Substitutions in an antibody Fv directed at a Burkholderia nucleotide pyrophosphohydrolase

The target was a nucleotide pyrophosphohydrolase from Burkholderia, possibly one domain of it: MMAEEKKVLPRPLNPGEEQLQLPENPTLHDFQDYVVKLKEIRGFKNEKKNAFILLTKELGDLAQAMRETWPDNENLSPDTQHVIGLKLADIFVYLLDLASQHDVSLEPAFREREEINKRREWDAAHRA

The starting Fv, with heavy (HC) and light (LC) chains each numbered sequentially: VH: EVQLVESGGGLVQPGGSLRLSCSASGFTFSDYTMHWVRQVPGKGLVWISFTSRSGRSSAYADSVRGRFIISRDNAKNTLYLEMNNLRGEDTAVYYCARSGFLNNDWGQGTLVTVSS VL: DIQLTQSPDSLAVSLGERATINCKSSQSLLNSLVKLNSLNWYQQRPGQPPRLLIHWAYNRASGVPDRFSGSGFGTDFTLTITSLQAEDVAIYYCQQFKGKVVTFGQGTKLEIK

Modelled complex:
Amino acid sequence: MMAEEKKVLPRPLNPGEEQLQLPENPTLHDFQDYVVKLKEIRGFKNEKKNAFILLTKELGDLAQAMRETWPDNENLSPDTQHVIGLKLADIFVYLLDLASQHDVSLEPAFREREEINKRREWDAAHRA
Amino acid sequence: EVQLVESGGGLVQPGGSLRLSCSASGFTFSDYTMHWVRQVPGKGLVWISFTSRSGRSSAYADSVRGRFIISRDNAKNTLYLEMNNLRGEDTAVYYCARSGFLNNDWGQGTLVTVSS
Amino acid sequence: DIQLTQSPDSLAVSLGERATINCKSSQSLLNSLVKLNSLNWYQQRPGQPPRLLIHWAYNRASGVPDRFSGSGFGTDFTLTITSLQAEDVAIYYCQQFKGKVVTFGQGTKLEIK
Repeated sequence: MMAEEKKVLPRPLNPGEEQLQLPENPTLHDFQDYVVKLKEIRGFKNEKKNAFILLTKELGDLAQAMRETWPDNENLSPDTQHVIGLKLADIFVYLLDLASQHDVSLEPAFREREEINKRREWDAAHRA
Repeated sequence: EVQLVESGGGLVQPGGSLRLSCSASGFTFSDYTMHWVRQVPGKGLVWISFTSRSGRSSAYADSVRGRFIISRDNAKNTLYLEMNNLRGEDTAVYYCARSGFLNNDWGQGTLVTVSS
Repeated sequence: DIQLTQSPDSLAVSLGERATINCKSSQSLLNSLVKLNSLNWYQQRPGQPPRLLIHWAYNRASGVPDRFSGSGFGTDFTLTITSLQAEDVAIYYCQQFKGKVVTFGQGTKLEIK
């Protein structure tokens, strides 16, 4: 017998949260800044190790959501697409957080990685 | 300002074909899943189809599967519905709709009449 | 396909009073991974396209007044309109997006008594 689940209800905003916004066409820098501010406003204290653990949990949640797409199911339900999107956004927040906590700017790091990869010899695992 | 404008509706005989278009503006069209929904005048809403942001994944209501084809051209910010082998029960106002996480926007609709 | 049944089919309510519209789903709409119910509510005023009121069962869309609220869980959902106003005359639809095929309830017509 499954216990009755509680309703999901909107919480009141924290002080300052109403002003927390992304600009139009935000850059990766804008996203990193946003996440730094949201942690302060919401009182999140997830340090590097905890942020990584939470990221790993979100990857597991994403994998669970993706199971509906295996094998290549052409008829994804509309909520599965939304859920995958929400989990990818959660993962993105943790990536942005980890980058900021290590003083990494993601855009330059991505550009450097791609310049290296353009000349790289790829193994069979990537070609699969 | 988000705008969706449907066109291509009209009178068609049973067994005929018609292609609807939905012109989008005021947002990044290629970021959104798009839907077709129809409504017989004076009746309720009936979902027809959606297509993913890239157009590679689509789904259809049973009543139109095999007869209707949804597609999109992201370079032209346009959604399409190709309707084949039309029947009297396909007579309705056809809406295109953008599916967003926080907002859904609908066009004003285009009337399709299937009559002898 | 997941069927949605609304009740009542129509109702008349005096200005300033409360209107309650129910939606029952043939299957649970709960997505257990995110703990959210895959149900929306739409308003369609005469001669206009539908407008999103409530998404994920509880969450008001942008620009929707506080007098609109959603509640419910699993298979049973309610749209509540308090302090009814003249502009609330419309047909209200619930809509599920849990299944592969999106479906709508048959609609509930709300009128001023």

All structures and binding outcomes were computed predictions, and none was measured.

1. The LC Y58V mutant was built from the starting design and was predicted to be neither stronger nor weaker. In CDR-L2, the tyrosine had rested against target Val8, whereas valine met Pro10 in the same loop. One nonpolar contact apparently stood in for another, and the starting design remained the running best.

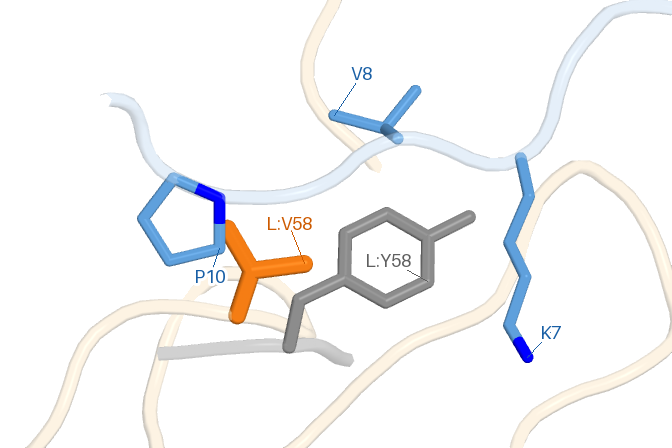
LC Y58V is shown near target Lys7, Val8 and Pro10, with the old side chain gray, the new one orange and target residues blue. Throughout, dashed lines are the polar contacts of just the one model drawn; the text goes by what most predictions agree on, which may be fewer bonds.

2. Bearing HC S58L in CDR-H2, the binder was predicted to hold the target with unchanged strength. Serine and leucine alike only grazed target Glu74 and Asn75, polar residues that probably offered leucine little to bury itself against. Serine was retained.

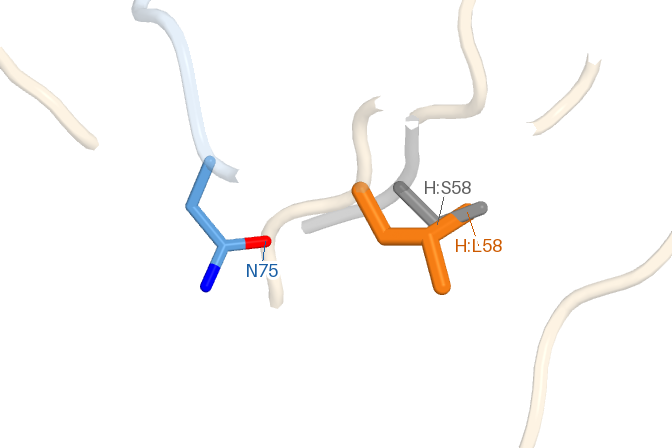
HC S58L is shown beside target Asn75.

3. HC S99D, in CDR-H3, appeared beneficial to predicted binding. Serine had only brushed target His82, but aspartate formed a hydrogen bond with it. A carboxylate is a good acceptor for an imidazole NH, which plausibly outweighed the loss of packing between HC Phe101 and target Leu86. This mutant became the running best.

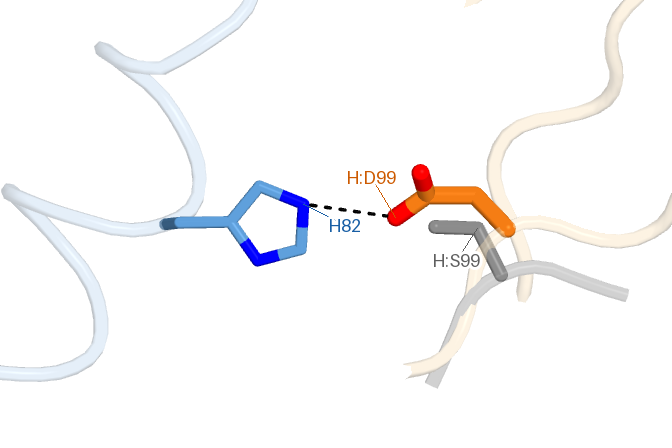
HC S99D is shown with target His82.

4. Predicted affinity after HC S58T stood level with that of the running best. Neither serine nor threonine made a lasting contact with the target here, and the separation of LC Leu33 from target Val83 carried no evident cost. The substitution was not kept.

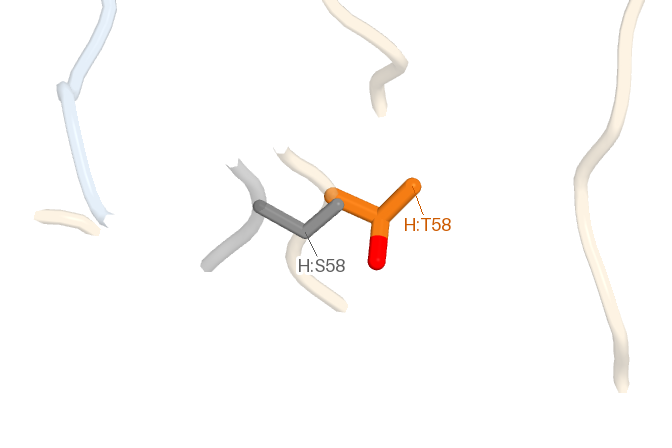
HC S58T is shown, with no target residue near enough to draw.

5. Next to the running best, the HC D99T mutant was predicted to bind worse. The hydrogen bond to target His82 disappeared, and threonine found no stable partner. As with the original serine, a short, neutral hydroxyl side chain seemed a poor stand-in for the carboxylate, so aspartate stayed.

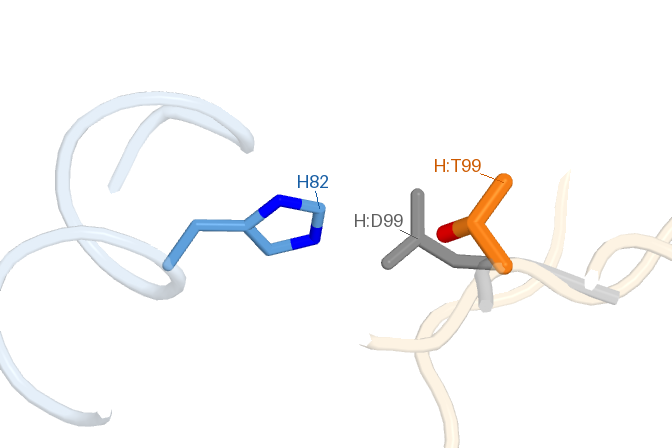
HC D99T is shown with target His82.

6. The LC S38T/Y58P mutant was modelled as neither a stronger nor a weaker binder. In CDR-L1, Ser38 had hydrogen-bonded to target Asp79, which threonine scarcely reached, while proline at LC 58 kept target Pro10 but gave up Val8. LC Asn31 also lost its bond to Asp79, and LC Leu33 left target Val83. Meanwhile, HC Phe50 gained contact with target Ser77, and HC Ser57 bonded to the backbone of target Glu74 and Leu76. Gains and losses may have cancelled, and neither substitution was carried forward.

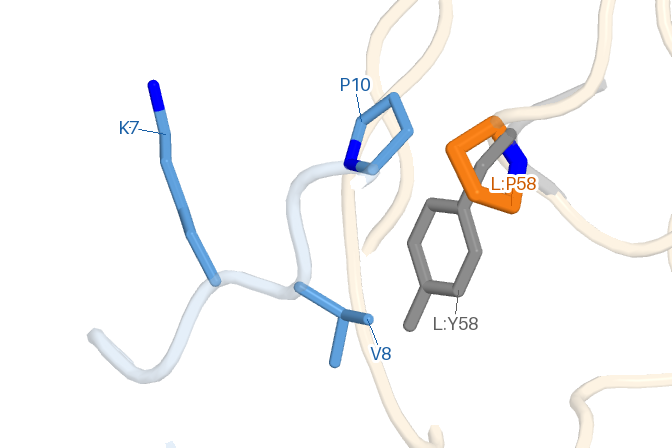
LC Y58P is shown near target Lys7, Val8 and Pro10.

7. With LC K100N in CDR-L3, the binder was expected to bind with unchanged strength. Lysine had lain against target Asn75 and hydrogen-bonded to it, whereas the shorter asparagine only skimmed Asn75 and Leu76. That bond therefore seemed to contribute little, although lysine was retained.

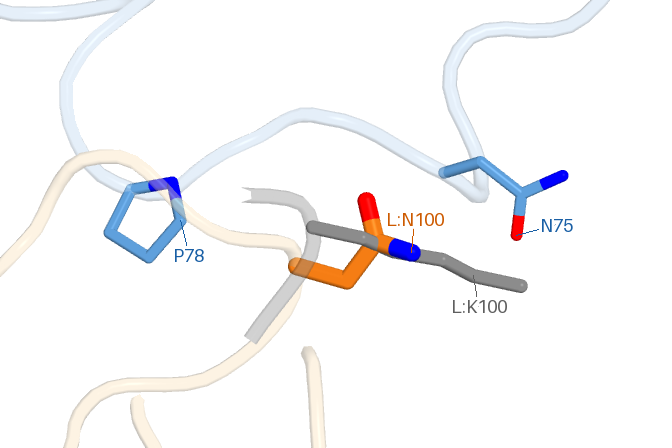
LC K100N is shown near target Asn75 and Pro78.

8. HC R56Y, in CDR-H2, appeared inconsequential for predicted binding. Arginine had no persistent target contact, and tyrosine settled against target Asn73. A ring touching a polar loop residue presumably buried too little nonpolar surface to matter, and the running best was unchanged.

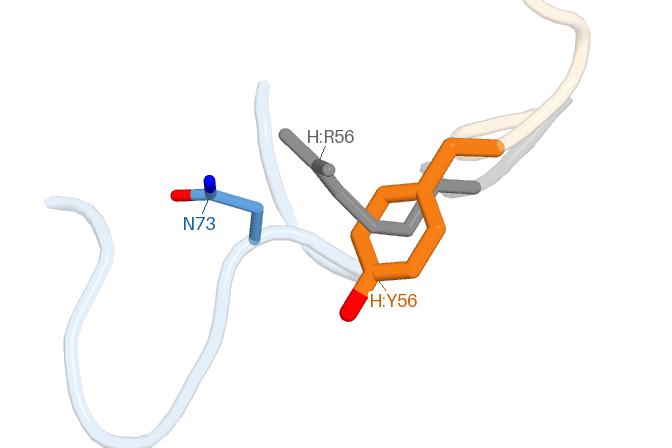
HC R56Y is shown beside target Asn73.

9. Computed affinity after HC D99H fell below that of the running best. Histidine still hydrogen-bonded to target His82 and also packed against it, and HC Phe101 gained contact with target Gly85. The contacts alone did not explain the decline. It suggested that the charge or compact shape of aspartate mattered beyond simply making a hydrogen bond, and aspartate was kept.

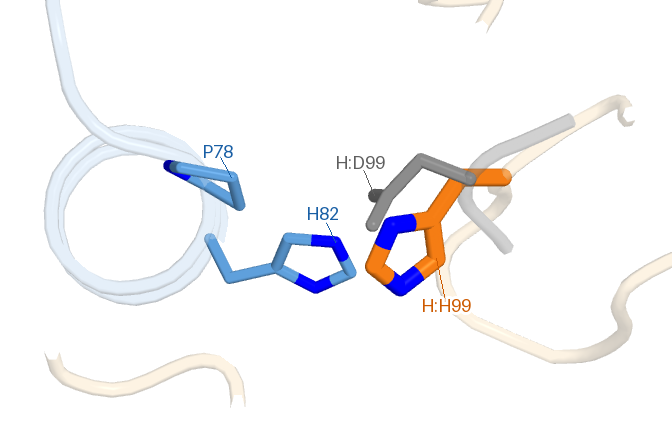
HC D99H is shown with target Pro78 and His82.

10. Compared with the running best, the HC R56L/D99G mutant was predicted to bind worse. Leucine at HC 56, like arginine, stayed clear of the target. Glycine at HC 99 had no side chain to bond with target His82, and LC Phe97 lost its packing on target Pro78. The substitutions were not separated, but the earlier results at HC 99 made removal of the carboxylate the likelier cause. Both were discarded.

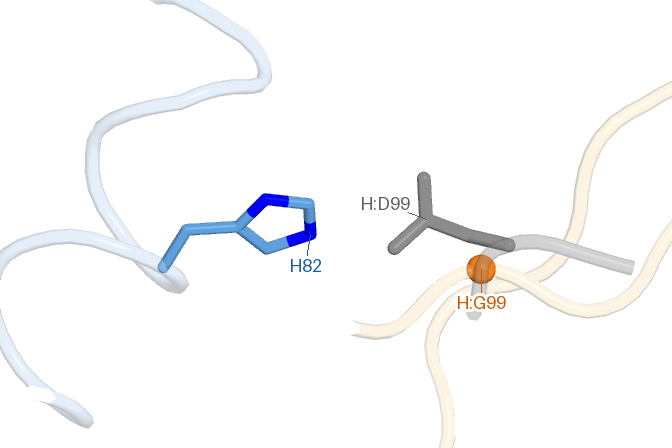
HC D99G is shown with target His82.

11. The HC S57G mutant, altered in CDR-H2, was predicted to be neither stronger nor weaker. Serine had only lightly touched target Asn73 and Leu76, so glycine gave up little in losing both. New contacts of HC Phe50 with target Ser77 and of LC Ser71 with target Lys7 brought no net benefit, and serine remained.

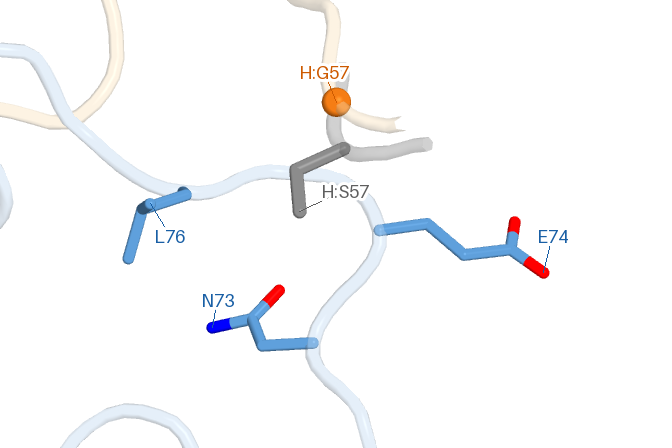
HC S57G is shown near target Asn73, Glu74 and Leu76.

12. Bearing HC T33S/LC N31R, the binder was predicted to bind more strongly. In CDR-H1, serine preserved the threonine's hydrogen bond to target Gln81. In CDR-L1, asparagine had bonded to target Asp79 and packed against Val83, whereas arginine lay along Asp79 and formed salt bridges with both it and Glu68. A long, positive side chain was a natural match for this acidic pair.

HC His35 also gained contact with target Pro78, and HC Phe50 with target Ser77 and Gln81. Three LC contacts lapsed: Leu33 with target Val83, Ser38 with Asp79 and Phe97 with Pro78. This comparison could not divide the credit between the substitutions, and both entered the running best.

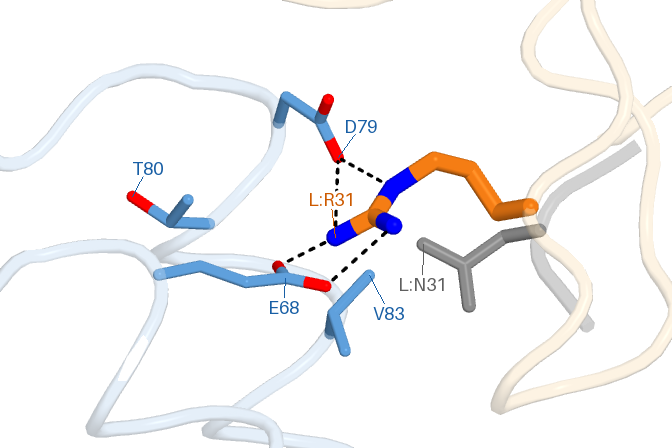
LC N31R is shown with target Glu68, Asp79, Thr80 and Val83.

13. LC L30Y, in CDR-L1, appeared beneficial to computed binding, although neither leucine nor tyrosine was in sustained contact with the target. Elsewhere, HC Ser57 gained a hydrogen bond to target Asn75, and LC Lys100 packed against target Asp72 and formed a salt bridge with it. The effect was presumably indirect, perhaps a shift in how the loops were presented, but the contacts did not reveal how. The mutant became the running best.

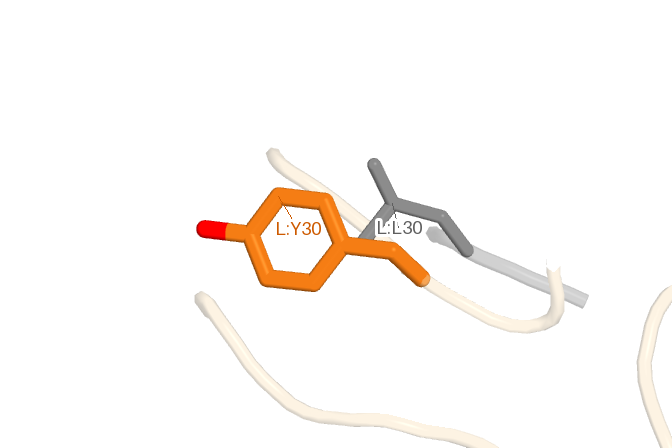
LC L30Y is shown, with no target residue near enough to draw.

14. Predicted affinity after HC S33T/S58T stood below that of the running best. Threonine at HC 33 kept the hydrogen bond to target Gln81, but both HC Phe50 and HC Asp99 lost their contacts with that glutamine. At HC 58, a backbone hydrogen bond to target Asn75 faded to a glancing touch, and HC Ser57 also lost its bond to Asn75. LC Trp56 gained packing on target His82. Either added methyl group could have disturbed the fit, and neither substitution was kept.

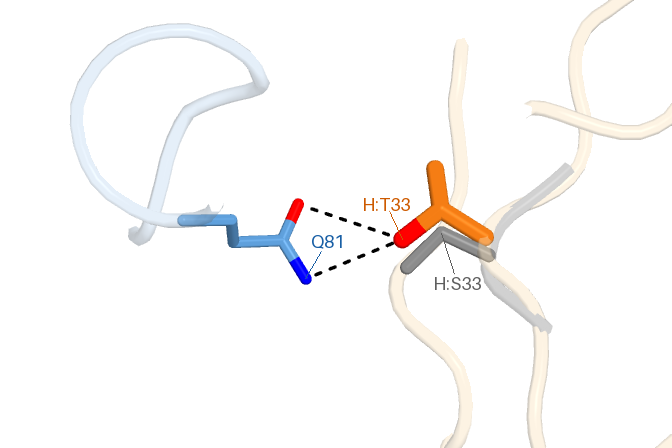
HC S33T is shown with target Gln81.

15. Next to the running best, the mutant with HC S58T alone was predicted to bind equally well. The backbone hydrogen bond to target Asn75 survived the change of side chain. This pointed to S33T, alone or in combination, as the source of the preceding decline, possibly because its methyl group crowded the residues around target Gln81. Both serines were retained.

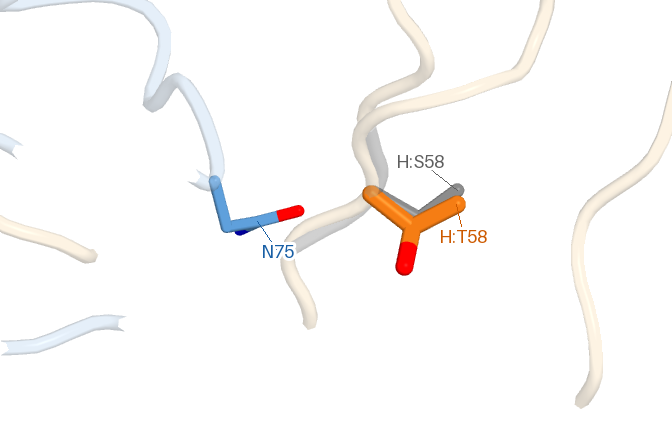
HC S58T is shown beside target Asn75.

16. The LC F97E mutant, altered in CDR-L3, was predicted to be a far weaker binder. Phenylalanine had made only slight contact with target Pro78, Asp79 and His82. Glutamate pressed against Asp79 and formed a main-chain hydrogen bond with it, and LC Ser38 regained its bond to Asp79, but HC Ser57 lost its hold on target Asn75 and Leu76. Repulsion between the adjacent carboxylates was a likely cause, although the ring may also have supported the surrounding loops. Phenylalanine was kept.

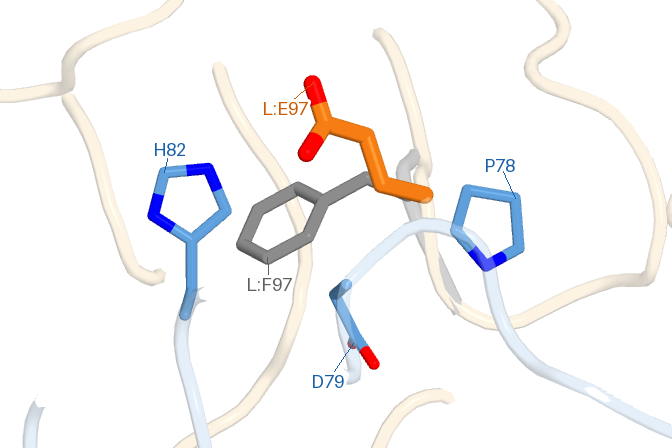
LC F97E is shown with target Pro78, Asp79 and His82.

The best design overall was mutant 13, carrying HC T33S/S99D and LC L30Y/N31R. It was predicted to bind far better than the starting design, through a confidently modelled interface.

Its sequence was: VH: EVQLVESGGGLVQPGGSLRLSCSASGFTFSDYSMHWVRQVPGKGLVWISFTSRSGRSSAYADSVRGRFIISRDNAKNTLYLEMNNLRGEDTAVYYCARDGFLNNDWGQGTLVTVSS VL: DIQLTQSPDSLAVSLGERATINCKSSQSLYRSLVKLNSLNWYQQRPGQPPRLLIHWAYNRASGVPDRFSGSGFGTDFTLTITSLQAEDVAIYYCQQFKGKVVTFGQGTKLEIK

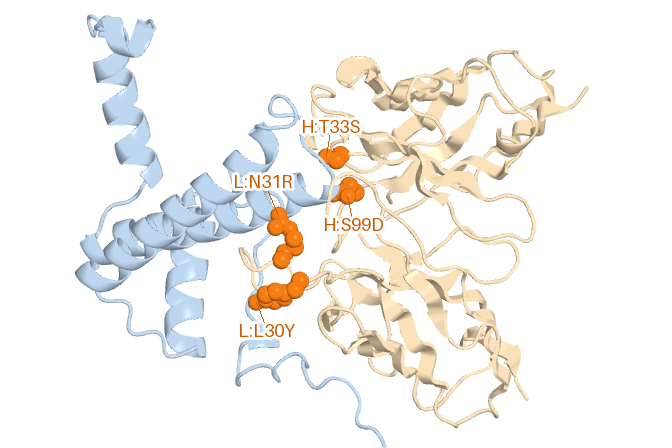
The whole final complex is shown with the target pale blue, the binder pale orange and the side chains that differ from the start as orange spheres.

Taken together, the predictions favored a binder with chemistry matched to the target stretch from Pro78 to His82. Target Gln81 and His82 were best served by aspartate at HC 99, which bonded to both, and apparently by serine rather than threonine at HC 33. Target Glu68 and Asp79 paired with arginine at LC 31, although that substitution was never tested alone. Tyrosine was preferred to leucine at LC 30, without a direct contact.

Nonpolar and aromatic side chains completed the modelled interface. HC His35, HC Phe50 and LC Val102 surrounded target Pro78, HC Phe101 lay against target His82, and LC Leu33, Val34 and Trp56 together covered target Val83 and Leu86. HC Ser57, HC Ser58 and LC Lys100 met the target loop from Asp72 to Leu76, yet single substitutions there, or at HC 56 or LC 58, made no predicted difference in the backgrounds tested. The predictions argued against giving up the carboxylate at HC 99, even for another hydrogen-bonding group, and most strongly against replacing LC Phe97 with an acidic side chain beside target Asp79.